# Recognition of CdiI by an antibody Fv

The surface of CdiI covered by this antibody Fv was largely helical, with aromatic side chains set among acidic and basic ones. All structures were predicted, and every binding outcome was inferred from them rather than measured.

The target, CdiI from Gammaproteobacteria: MRYPCPCCGYLTFDEEPCGTYEICPVCYWEDDIAQNKDPDYDGGANGISLNNAKENFFKYGAIKREFLKNVRKPLDDESL

The starting Fv: VH: QVQLVQSGAEVKKPGSSVKVSCKASGGDFSRSLIHWVRQAPGQGLEYLGYIILLIDITNYNEKFKGRVTITADKSTSTAYMELSSLRSEDTAVYYCARSDVFDPDSAFNYWGQGTMVTVSS VL: DVVMTQSPLSLPVTLGQPASISCRSSQSLLDSDGDAYLYWFQQRPGQSPRRLIYKVSNRDSGVPDRFSGSGSGTDFTLKISRVEAEDVGVYYCMQDDGTSYTFGQGTKLEIK

Predicted structure:
């Protein structure tokens, strides 16, 4: 069973995102429990808040522009 | 192709509110960012904010926070900008513009015709 | 806040001659992906703005090749190699730093 990424919502996580340190291959969000608990916290593993990362993903396709070449389109079985 | 058609000119009194509409045709409205930009008479362009339709997230220029509200109705392919507590300084042409989600190269590639809002006593 | 400063603010040009419009940002526009997100718009008299150039130098479809954009860091330029009567209007630069959008003050191009 796959779990939705907290940032992009695609089913890219093998485990429930509760601080697993998995990195989403679609948006490049790293699962950080502090940032999941506080979506406005801009520290942690990602250096950008969850809320800002969501905005960036929907604007241009990754949590930050520097990661655009590190991400891929979601697979058919990753959509809800 | 994509067209953006805005509501007609409005004359308002200070202290009131105005709601400008921007109806999209062509393209996929739900996969849009709709931006709002204004231009006071004889002045330059000033950015107000946007809405990301897919996730209903808005972002506002800090100068206008608390006075501007951007909304959308996907069933009518229409975005709205409401500006409250109007002052004479808010007299301007208000434009909507469109970008596609996931595509920074599409930024502001379509514009509405503009809506003149006049604030006078 | 990024401030965008254009010069000149008024640009009278003889038909057929080149024109050059400068846009300067208060901070480097080089983004973390190696691109600069700097755009140019044209607003003809009585019309809505129209995008000419995206990401410094990429001309939009239908924009004549006499228009070109260049620059890096904080300094950017829009050039018109040979001004035509249809080029009359106000030209705006705009930046996207990933957080906000900011326009320059505009440059009014007129035929003298």
């Amino acid at each position: 069973m796959r779990y939705p990424c907290p940032c992009c919502g695609y089913l890219t996580f093998d485990e429930e995102p509760c601080g697993t340190y998995e990195i989403c291959p679609v948006c490049y969000w790293e699962d950080d429990i502090a940032q999941n608990k506080d979506p406005d916290y801009d520290g942690g593993a990602n250096g950008i808040s969850l809320n800002n990362a969501k905005e960036n993903f929907f604007k241009y396709g990754a949590i930050k522009r520097e990661f655009l070449k590190n991400v891929r389109k979601p697979l058919d079985d990753e959509s809800l | 192709q994509v067209q953006l058609v805005q509501s007609g000119a409005e004359v308002k009194k200070p202290g009131s509110s105005v709601k400008v509409s921007c109806k999209a045709s062509g393209g996929d409205f739900s996969r849009s960012l709709i931006h709002w930009v204004r231009q006071a008479p004889g002045q330059g362009l000033e950015y107000l904010g946007y809405i990301i339709l897919l996730i209903d997230i808005t972002n506002y220029n800090e100068k206008f926070k608390g006075r501007v509200t951007i909304t959308a109705d996907k069933s009518t392919s229409t975005a709205y900008m409401e500006l409250s507590s109007l002052r004479s300084e808010d007299t301007a042409v208000y434009y909507c513009a469109r970008s596609d989600v996931f595509d920074p190269d599409s930024a502001f590639n379509y514009w509405g015709q503009g809506t003149m809002v006049t604030v006078s006593s | 806040d990024v401030v965008m400063t254009q010069s000149p603010l008024s640009l009278p040009v003889t038909l057929g001659q080149p024109a050059s419009i400068s846009c300067r940002s208060s901070q480097s526009l080089l983004d973390s992906d190696g691109d600069a997100y700097l755009y140019w718009f044209q607003q003809r008299p009585g019309q809505s703005p129209r995008r000419l150039i995206y990401k410094v130098s990429n001309r939009d479809s239908g924009v004549p090749d006499r228009f070109s954009g260049s620059g890096s860091g904080t300094d950017f330029t829009l050039k018109i190699s040979r001004v035509e009567a249809e080029d009359v209007g106000v030209y705006y630069c705009m930046q996207d730093d990933g957080t906000s959008y900011t326009f320059g003050q505009g440059t009014k191009l007129e035929i003298k």

Numbering is sequential along each chain. Binder residues are labelled heavy-chain or light-chain, and all others belong to CdiI.

Initially, the heavy chain gathered around Glu55, Phe57, Phe58, Lys59 and Tyr60, while the light chain mainly met Arg65 and Glu66. Each step mutated the incumbent, the best design so far, and was compared with it.

## 1. Heavy-chain F102G and light-chain G98E

This variant was predicted to bind about as strongly as the incumbent. Heavy-chain Gly102, in CDR-H3, lost the ring that had rested on Phe57 and Phe58 but kept its backbone hydrogen bond with Phe58. Light-chain Glu98, in CDR-L3, added a hydrogen bond to Tyr60 and packing against Tyr60 and Arg65. Neither mutation was retained.

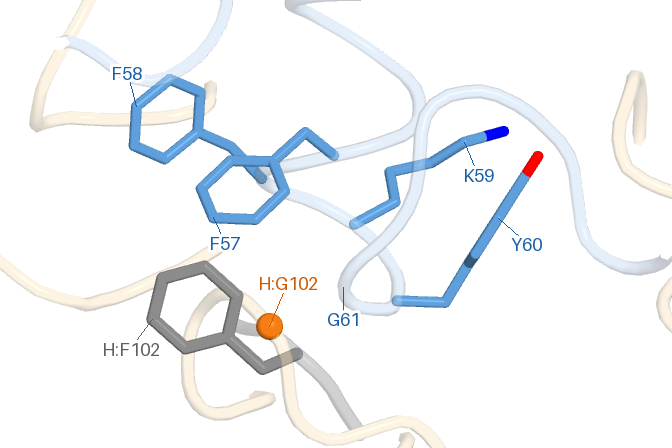
Heavy-chain F102G near Phe57 and Phe58, with the old side chain gray, the new orange and target residues blue. These views use one predicted model apiece and draw its polar contacts as dashes; a bond that most other predictions lack is treated as absent in the text.

## 2. Heavy-chain F102G and P104T

The complex was predicted to be about as tight as before, so the incumbent stayed. Heavy-chain Thr104 lay against Tyr60 as the proline had. Heavy-chain Val101 now reached Phe58, perhaps compensating for the missing ring, while light-chain Asp96 lost its backbone hydrogen bond to Arg65.

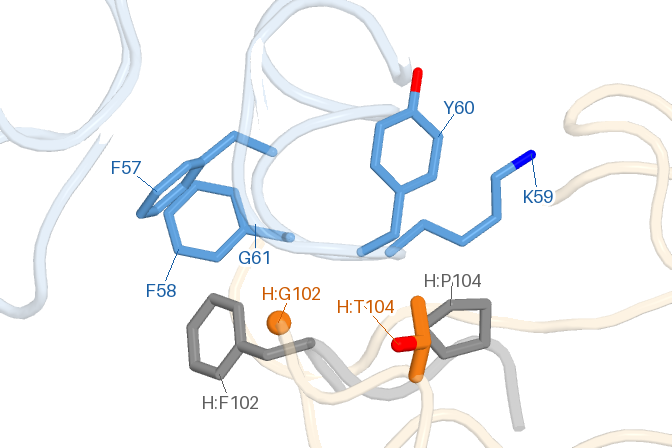
Heavy-chain F102G and P104T beside Phe57, Phe58 and Tyr60.

## 3. Light-chain D33K, Y37M and Y101F

Predicted binding moved downward, and the variant was dropped. Light-chain Asp33 and Tyr37, in CDR-L1, had pressed against Arg65, whereas light-chain Tyr101 had only grazed Lys59. The variant could not be placed reliably. A lysine beside Arg65 may have been repelled, but that change was not isolated.

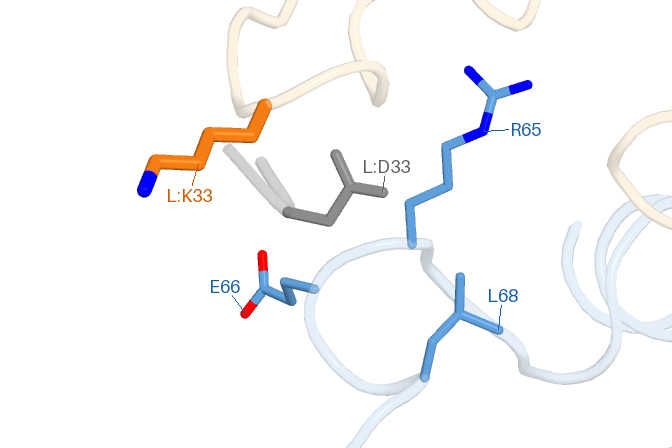
Light-chain D33K overlaid on the incumbent's pose, near Arg65, Glu66 and Leu68.

## 4. Heavy-chain I55E and D100N, light-chain S32M

Modelling suggested essentially unchanged recognition, and the incumbent stood. Heavy-chain Glu55 still leaned on Phe58, and heavy-chain Asn100 remained marginal to Lys59. Light-chain Met32 kept contact with Glu66 but lacked the hydroxyl that had hydrogen-bonded to its backbone, a loss tolerated in this combination.

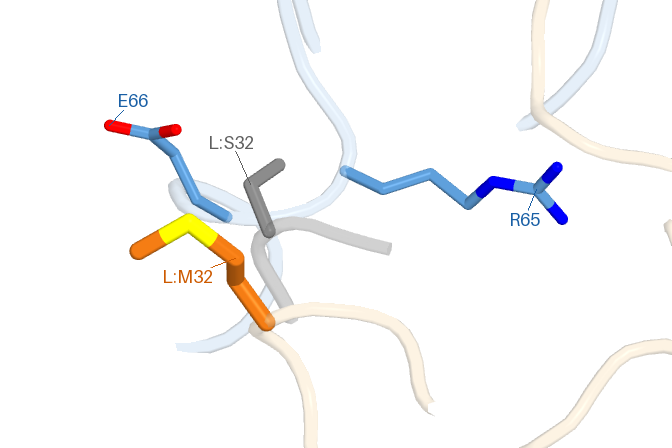
Light-chain S32M beside Arg65 and Glu66.

## 5. Heavy-chain Y50K, light-chain D33W and D96A

These mutations yielded a far looser predicted binder and were discarded. Heavy-chain Tyr50 had hydrogen-bonded to Glu55 and lain against Lys59. Both light-chain aspartates had contacted Arg65, with light-chain Asp96 forming a salt bridge. No dependable pose emerged, though stripping carboxylates from around an arginine was a plausible cost.

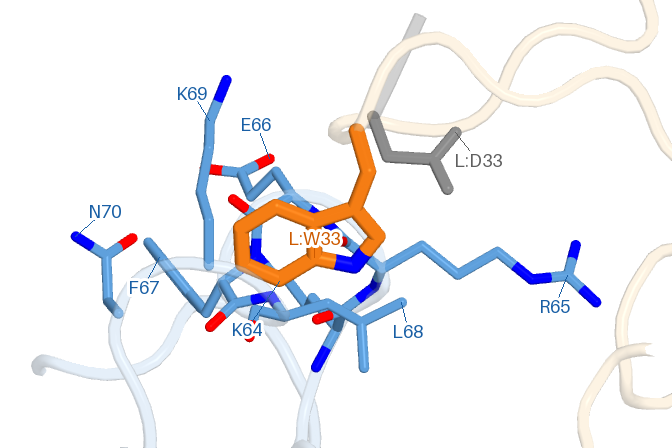
Light-chain D33W overlaid on the incumbent's pose, near Arg65, Glu66, Leu68 and Lys69.

## 6. Heavy-chain L54I and F102W

The variant was expected to bind about as strongly as the incumbent and was not adopted. Heavy-chain Ile54 preserved contact with Phe58. Heavy-chain Trp102 kept the backbone bond and the Phe57 contact, but exchanged packing against Phe58 for Tyr10, Lys73 and Pro74. Heavy-chain Ile55 also reached Lys54. The broader footprint brought no evident advantage.

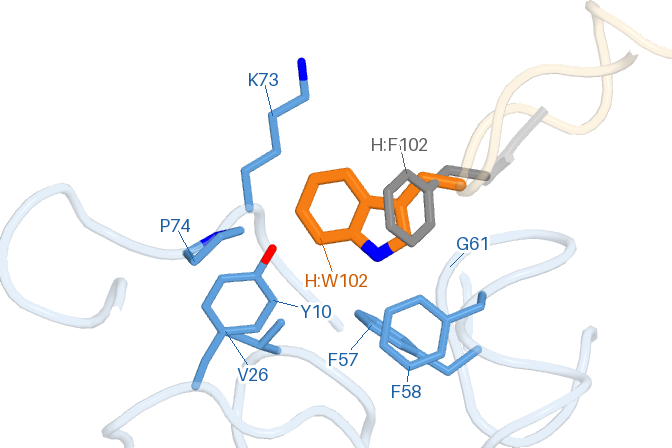
Heavy-chain F102W among Tyr10, Phe57, Phe58, Lys73 and Pro74.

## 7. Heavy-chain I55W and D103M, light-chain S32N

The complex was predicted to be much less tight, and the incumbent remained. Heavy-chain Ile55 had rested on Phe58, heavy-chain Asp103 had skimmed Lys59 and Tyr60, and light-chain Ser32 had hydrogen-bonded to the Glu66 backbone. Tryptophan may have crowded Phe58, but the variant's placement was too uncertain to tell.

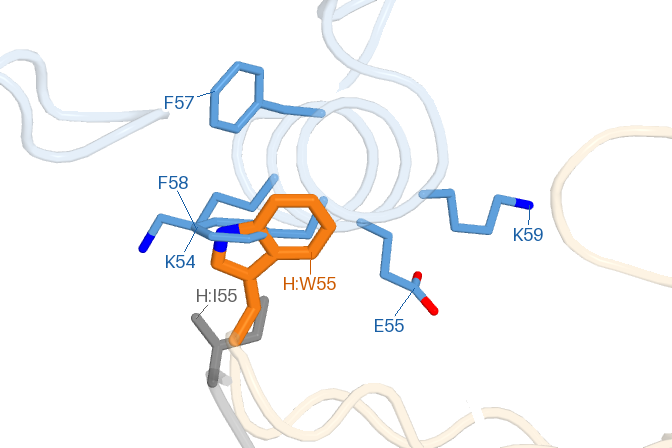
Heavy-chain I55W overlaid on the incumbent's pose, near Lys54, Glu55 and Phe58.

## 8. Heavy-chain N59S and light-chain Y37E

Computed binding went down, and both mutations were rejected. Heavy-chain Asn59 had hydrogen-bonded to Glu55, and light-chain Tyr37 had flanked Arg65. The new contacts were unresolved. Serine may have been too short, or a carboxylate may have been a poor substitute for a ring, despite complementing the arginine's charge.

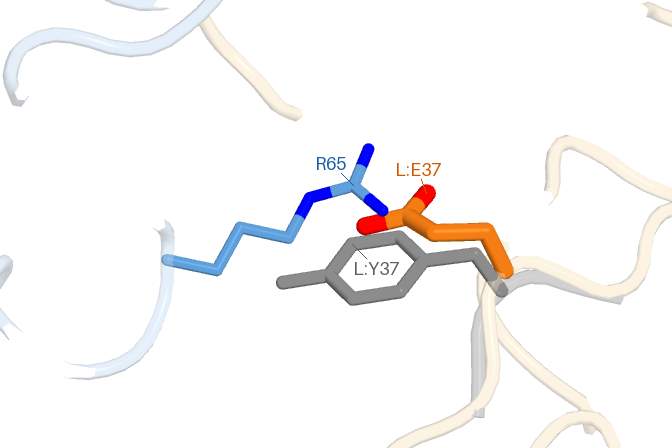
Light-chain Y37E overlaid on the incumbent's pose, beside Arg65.

## 9. Heavy-chain L33D, I52V and D103N

The model suggested severely hindered recognition, so the set was dropped. Heavy-chain Leu33, in CDR-H1, had lain against Lys59, and heavy-chain Ile52 against Glu55 and Phe58; heavy-chain Asp103 had been peripheral. Without a trustworthy pose, lost nonpolar packing was only a possible cause. Lysine carries a hydrocarbon stem as well as a charge, so an acid need not suit it.

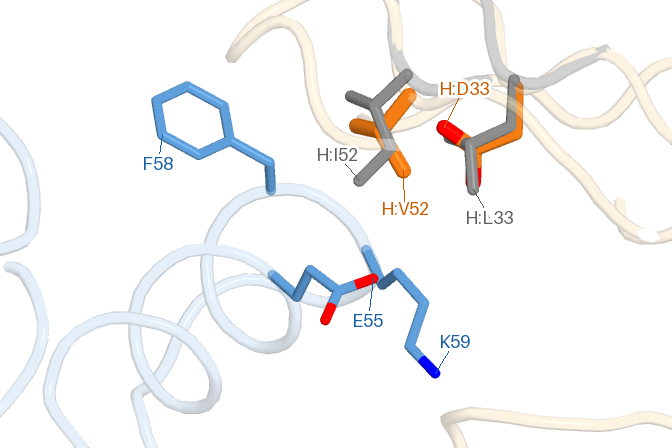
Heavy-chain I52V and L33D overlaid on the incumbent's pose, near Glu55, Phe58 and Lys59.

## 10. Heavy-chain L53I and F102G, light-chain A36Y

These mutations yielded a tighter predicted binder, which became the incumbent. Neither heavy-chain residue 53 nor light-chain residue 36 contacted CdiI consistently, before or after. As in step 2, heavy-chain Gly102 kept its backbone bond, heavy-chain Val101 met Phe58, and light-chain Asp96 lost its backbone bond to Arg65. Light-chain Asp33 additionally reached Leu68. Since the glycine had brought no gain in earlier combinations, the other mutations may have helped by shaping the loops, but the contacts offered no clear explanation.

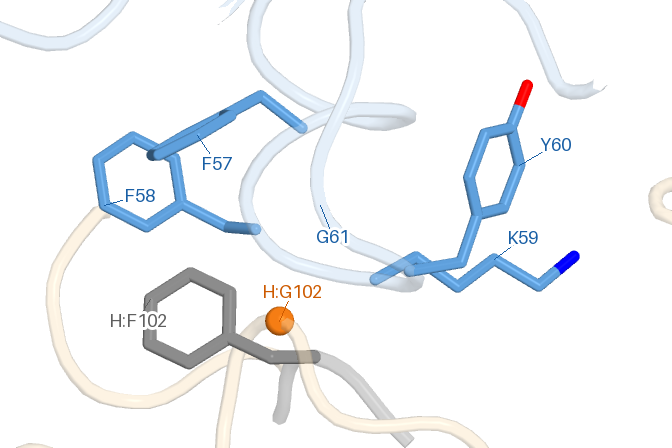
Heavy-chain F102G beside Phe57, Phe58 and Lys59.

## 11. Heavy-chain P104E and light-chain G98E

This variant was predicted to bind more strongly, and both mutations were carried forward. Heavy-chain Glu104 retained the Tyr60 contact and added a salt bridge to Arg65. Light-chain Glu98 traded a backbone bond to Lys59 for a hydrogen bond to Tyr60 and packing against Tyr60 and Arg65.

Light-chain Asp96 gained a salt bridge to Lys59 and recovered its backbone bond to Arg65, while heavy-chain Tyr50 left Lys59 and light-chain Asp33 left Leu68. Better charge pairing likely contributed, although neither glutamate was tested alone.

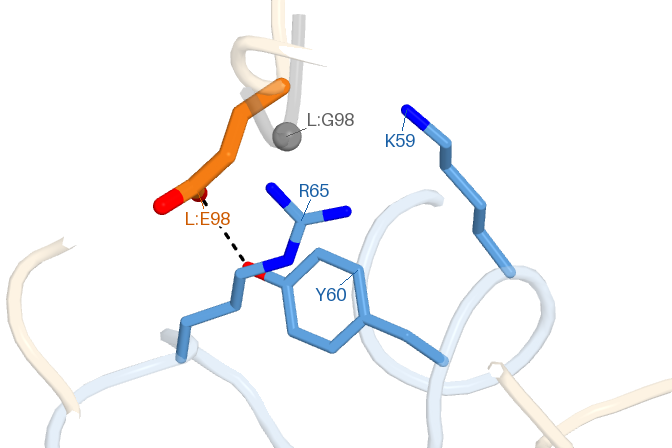
Light-chain G98E beside Lys59, Tyr60 and Arg65.

## 12. Heavy-chain L33I, I57T and S106G

The modelled complex was less tight than the incumbent's and was set aside. Heavy-chain Ile33 and Thr57 preserved contacts with Lys59 and Glu55 respectively, and heavy-chain residue 106 still had no steady partner. Lys59, however, lost its salt bridge with light-chain Asp96 and its packing with light-chain Tyr101. Its renewed contacts with heavy-chain Tyr50 and light-chain Glu98 apparently did not compensate.

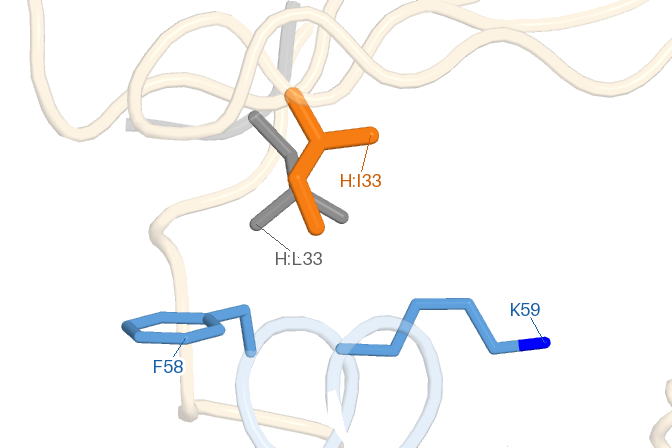
Heavy-chain L33I beside Phe58 and Lys59.

## 13. Heavy-chain D103T and light-chain D31S

Predicted binding moved upward, making this variant the incumbent. Where the aspartate had scarcely reached the target, heavy-chain Thr103 formed a backbone-to-backbone hydrogen bond with Lys59. Light-chain Ser31 replaced a salt bridge to Arg65 with a hydrogen bond. With other acids already around that arginine, a neutral partner may have sufficed.

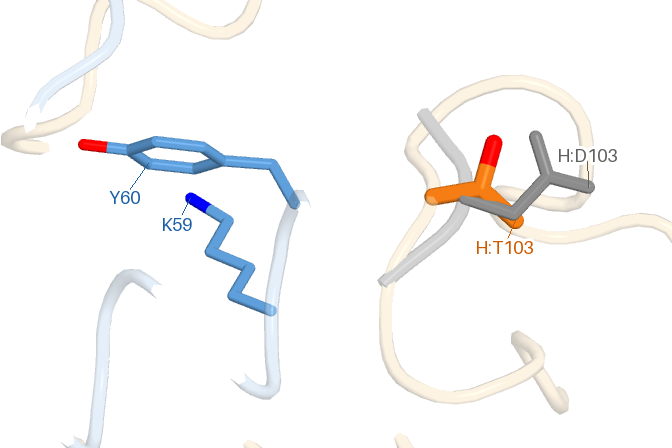
Heavy-chain D103T beside Lys59 and Tyr60.

## 14. Heavy-chain L33I and E104T, light-chain D97T

Modelling suggested poorer recognition, and the incumbent was kept. Heavy-chain Thr104 still touched Tyr60 but could not form the Arg65 salt bridge. Heavy-chain Ile33 stayed against Lys59, and light-chain Thr97 remained marginal to Arg65. Lys59 lost its bonds to heavy-chain Thr103 and light-chain Asp96. These losses seemingly outweighed contacts regained by heavy-chain Tyr50 and light-chain Asp33 and Glu98.

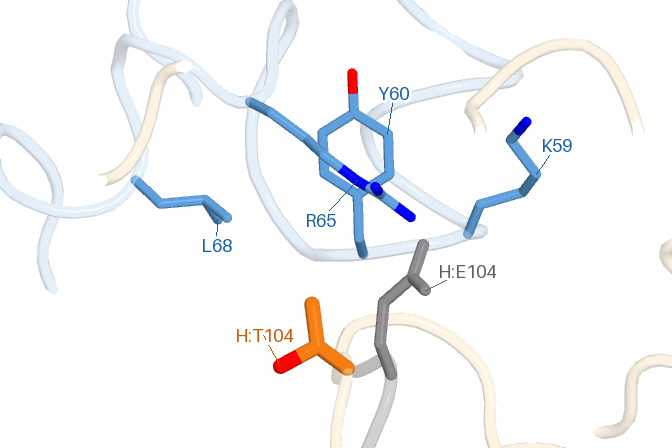
Heavy-chain E104T near Lys59, Tyr60 and Arg65.

## 15. Heavy-chain L33E and light-chain Y101D

This pair yielded a far looser predicted binder and was discarded. Heavy-chain Leu33 had supported Lys59, to which light-chain Tyr101 had by then formed a hydrogen bond. The variant had no reliable placement, but the result echoed step 9: nearby acids apparently could not replace a close fit around the lysine.

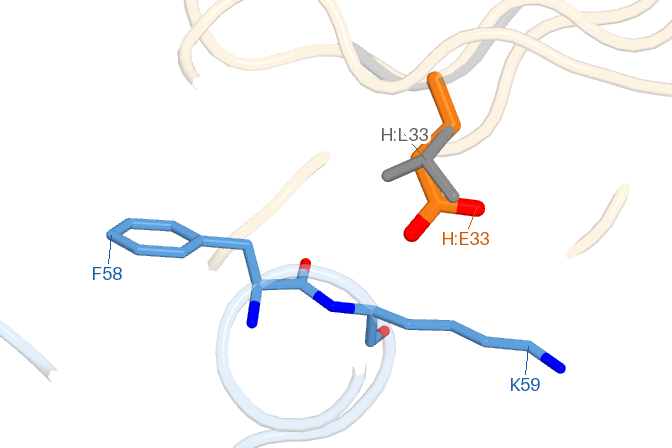
Heavy-chain L33E overlaid on the incumbent's pose, near Phe58 and Lys59.

## What CdiI asked of a binder

The best design came from step 13. It carried heavy-chain L53I, F102G, D103T and P104E with light-chain D31S, A36Y and G98E. Its interface was confidently modelled, and its predicted binding far exceeded that of the starting Fv.

The final Fv: VH: QVQLVQSGAEVKKPGSSVKVSCKASGGDFSRSLIHWVRQAPGQGLEYLGYIIILIDITNYNEKFKGRVTITADKSTSTAYMELSSLRSEDTAVYYCARSDVGTEDSAFNYWGQGTMVTVSS VL: DVVMTQSPLSLPVTLGQPASISCRSSQSLLSSDGDYYLYWFQQRPGQSPRRLIYKVSNRDSGVPDRFSGSGSGTDFTLKISRVEAEDVGVYYCMQDDETSYTFGQGTKLEIK

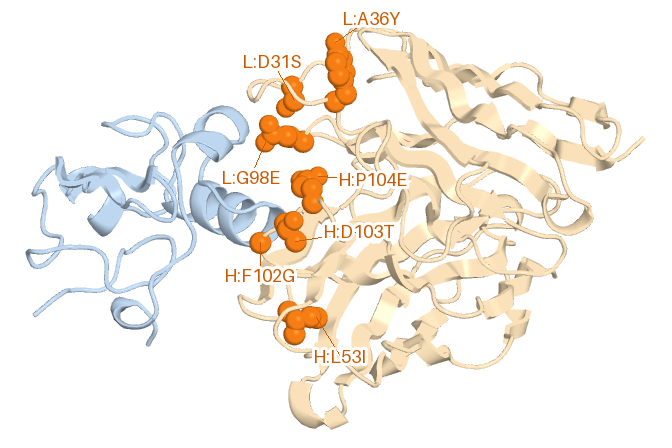
The whole final complex, with CdiI pale blue, the Fv pale orange and side chains differing from the start as orange spheres.

The predictions favored aliphatic side chains around Phe58, at heavy-chain positions 52, 54, 55 and 101, and hydrogen bonds to Glu55 from heavy-chain Tyr50 and Asn59. Heavy-chain Gly102 and Thr103 paired with the target's backbone, and no ring was needed there. Around Lys59, Tyr60 and Arg65, the favored acids were heavy-chain Glu104 and light-chain Asp33, Asp96 and Glu98. They worked alongside packing from heavy-chain Leu33 and light-chain Tyr37, and hydrogen bonds from light-chain Ser31, Ser32 and Tyr101.

The predictions disfavored sets that replaced heavy-chain Leu33, especially with an acid, put tryptophan at heavy-chain position 55, put lysine or tryptophan at light-chain position 33, or removed the interface tyrosines. Because mutations always came in groups, these cautions applied to combinations. Overall, the predictions favored complementary charge where it added to the existing packing.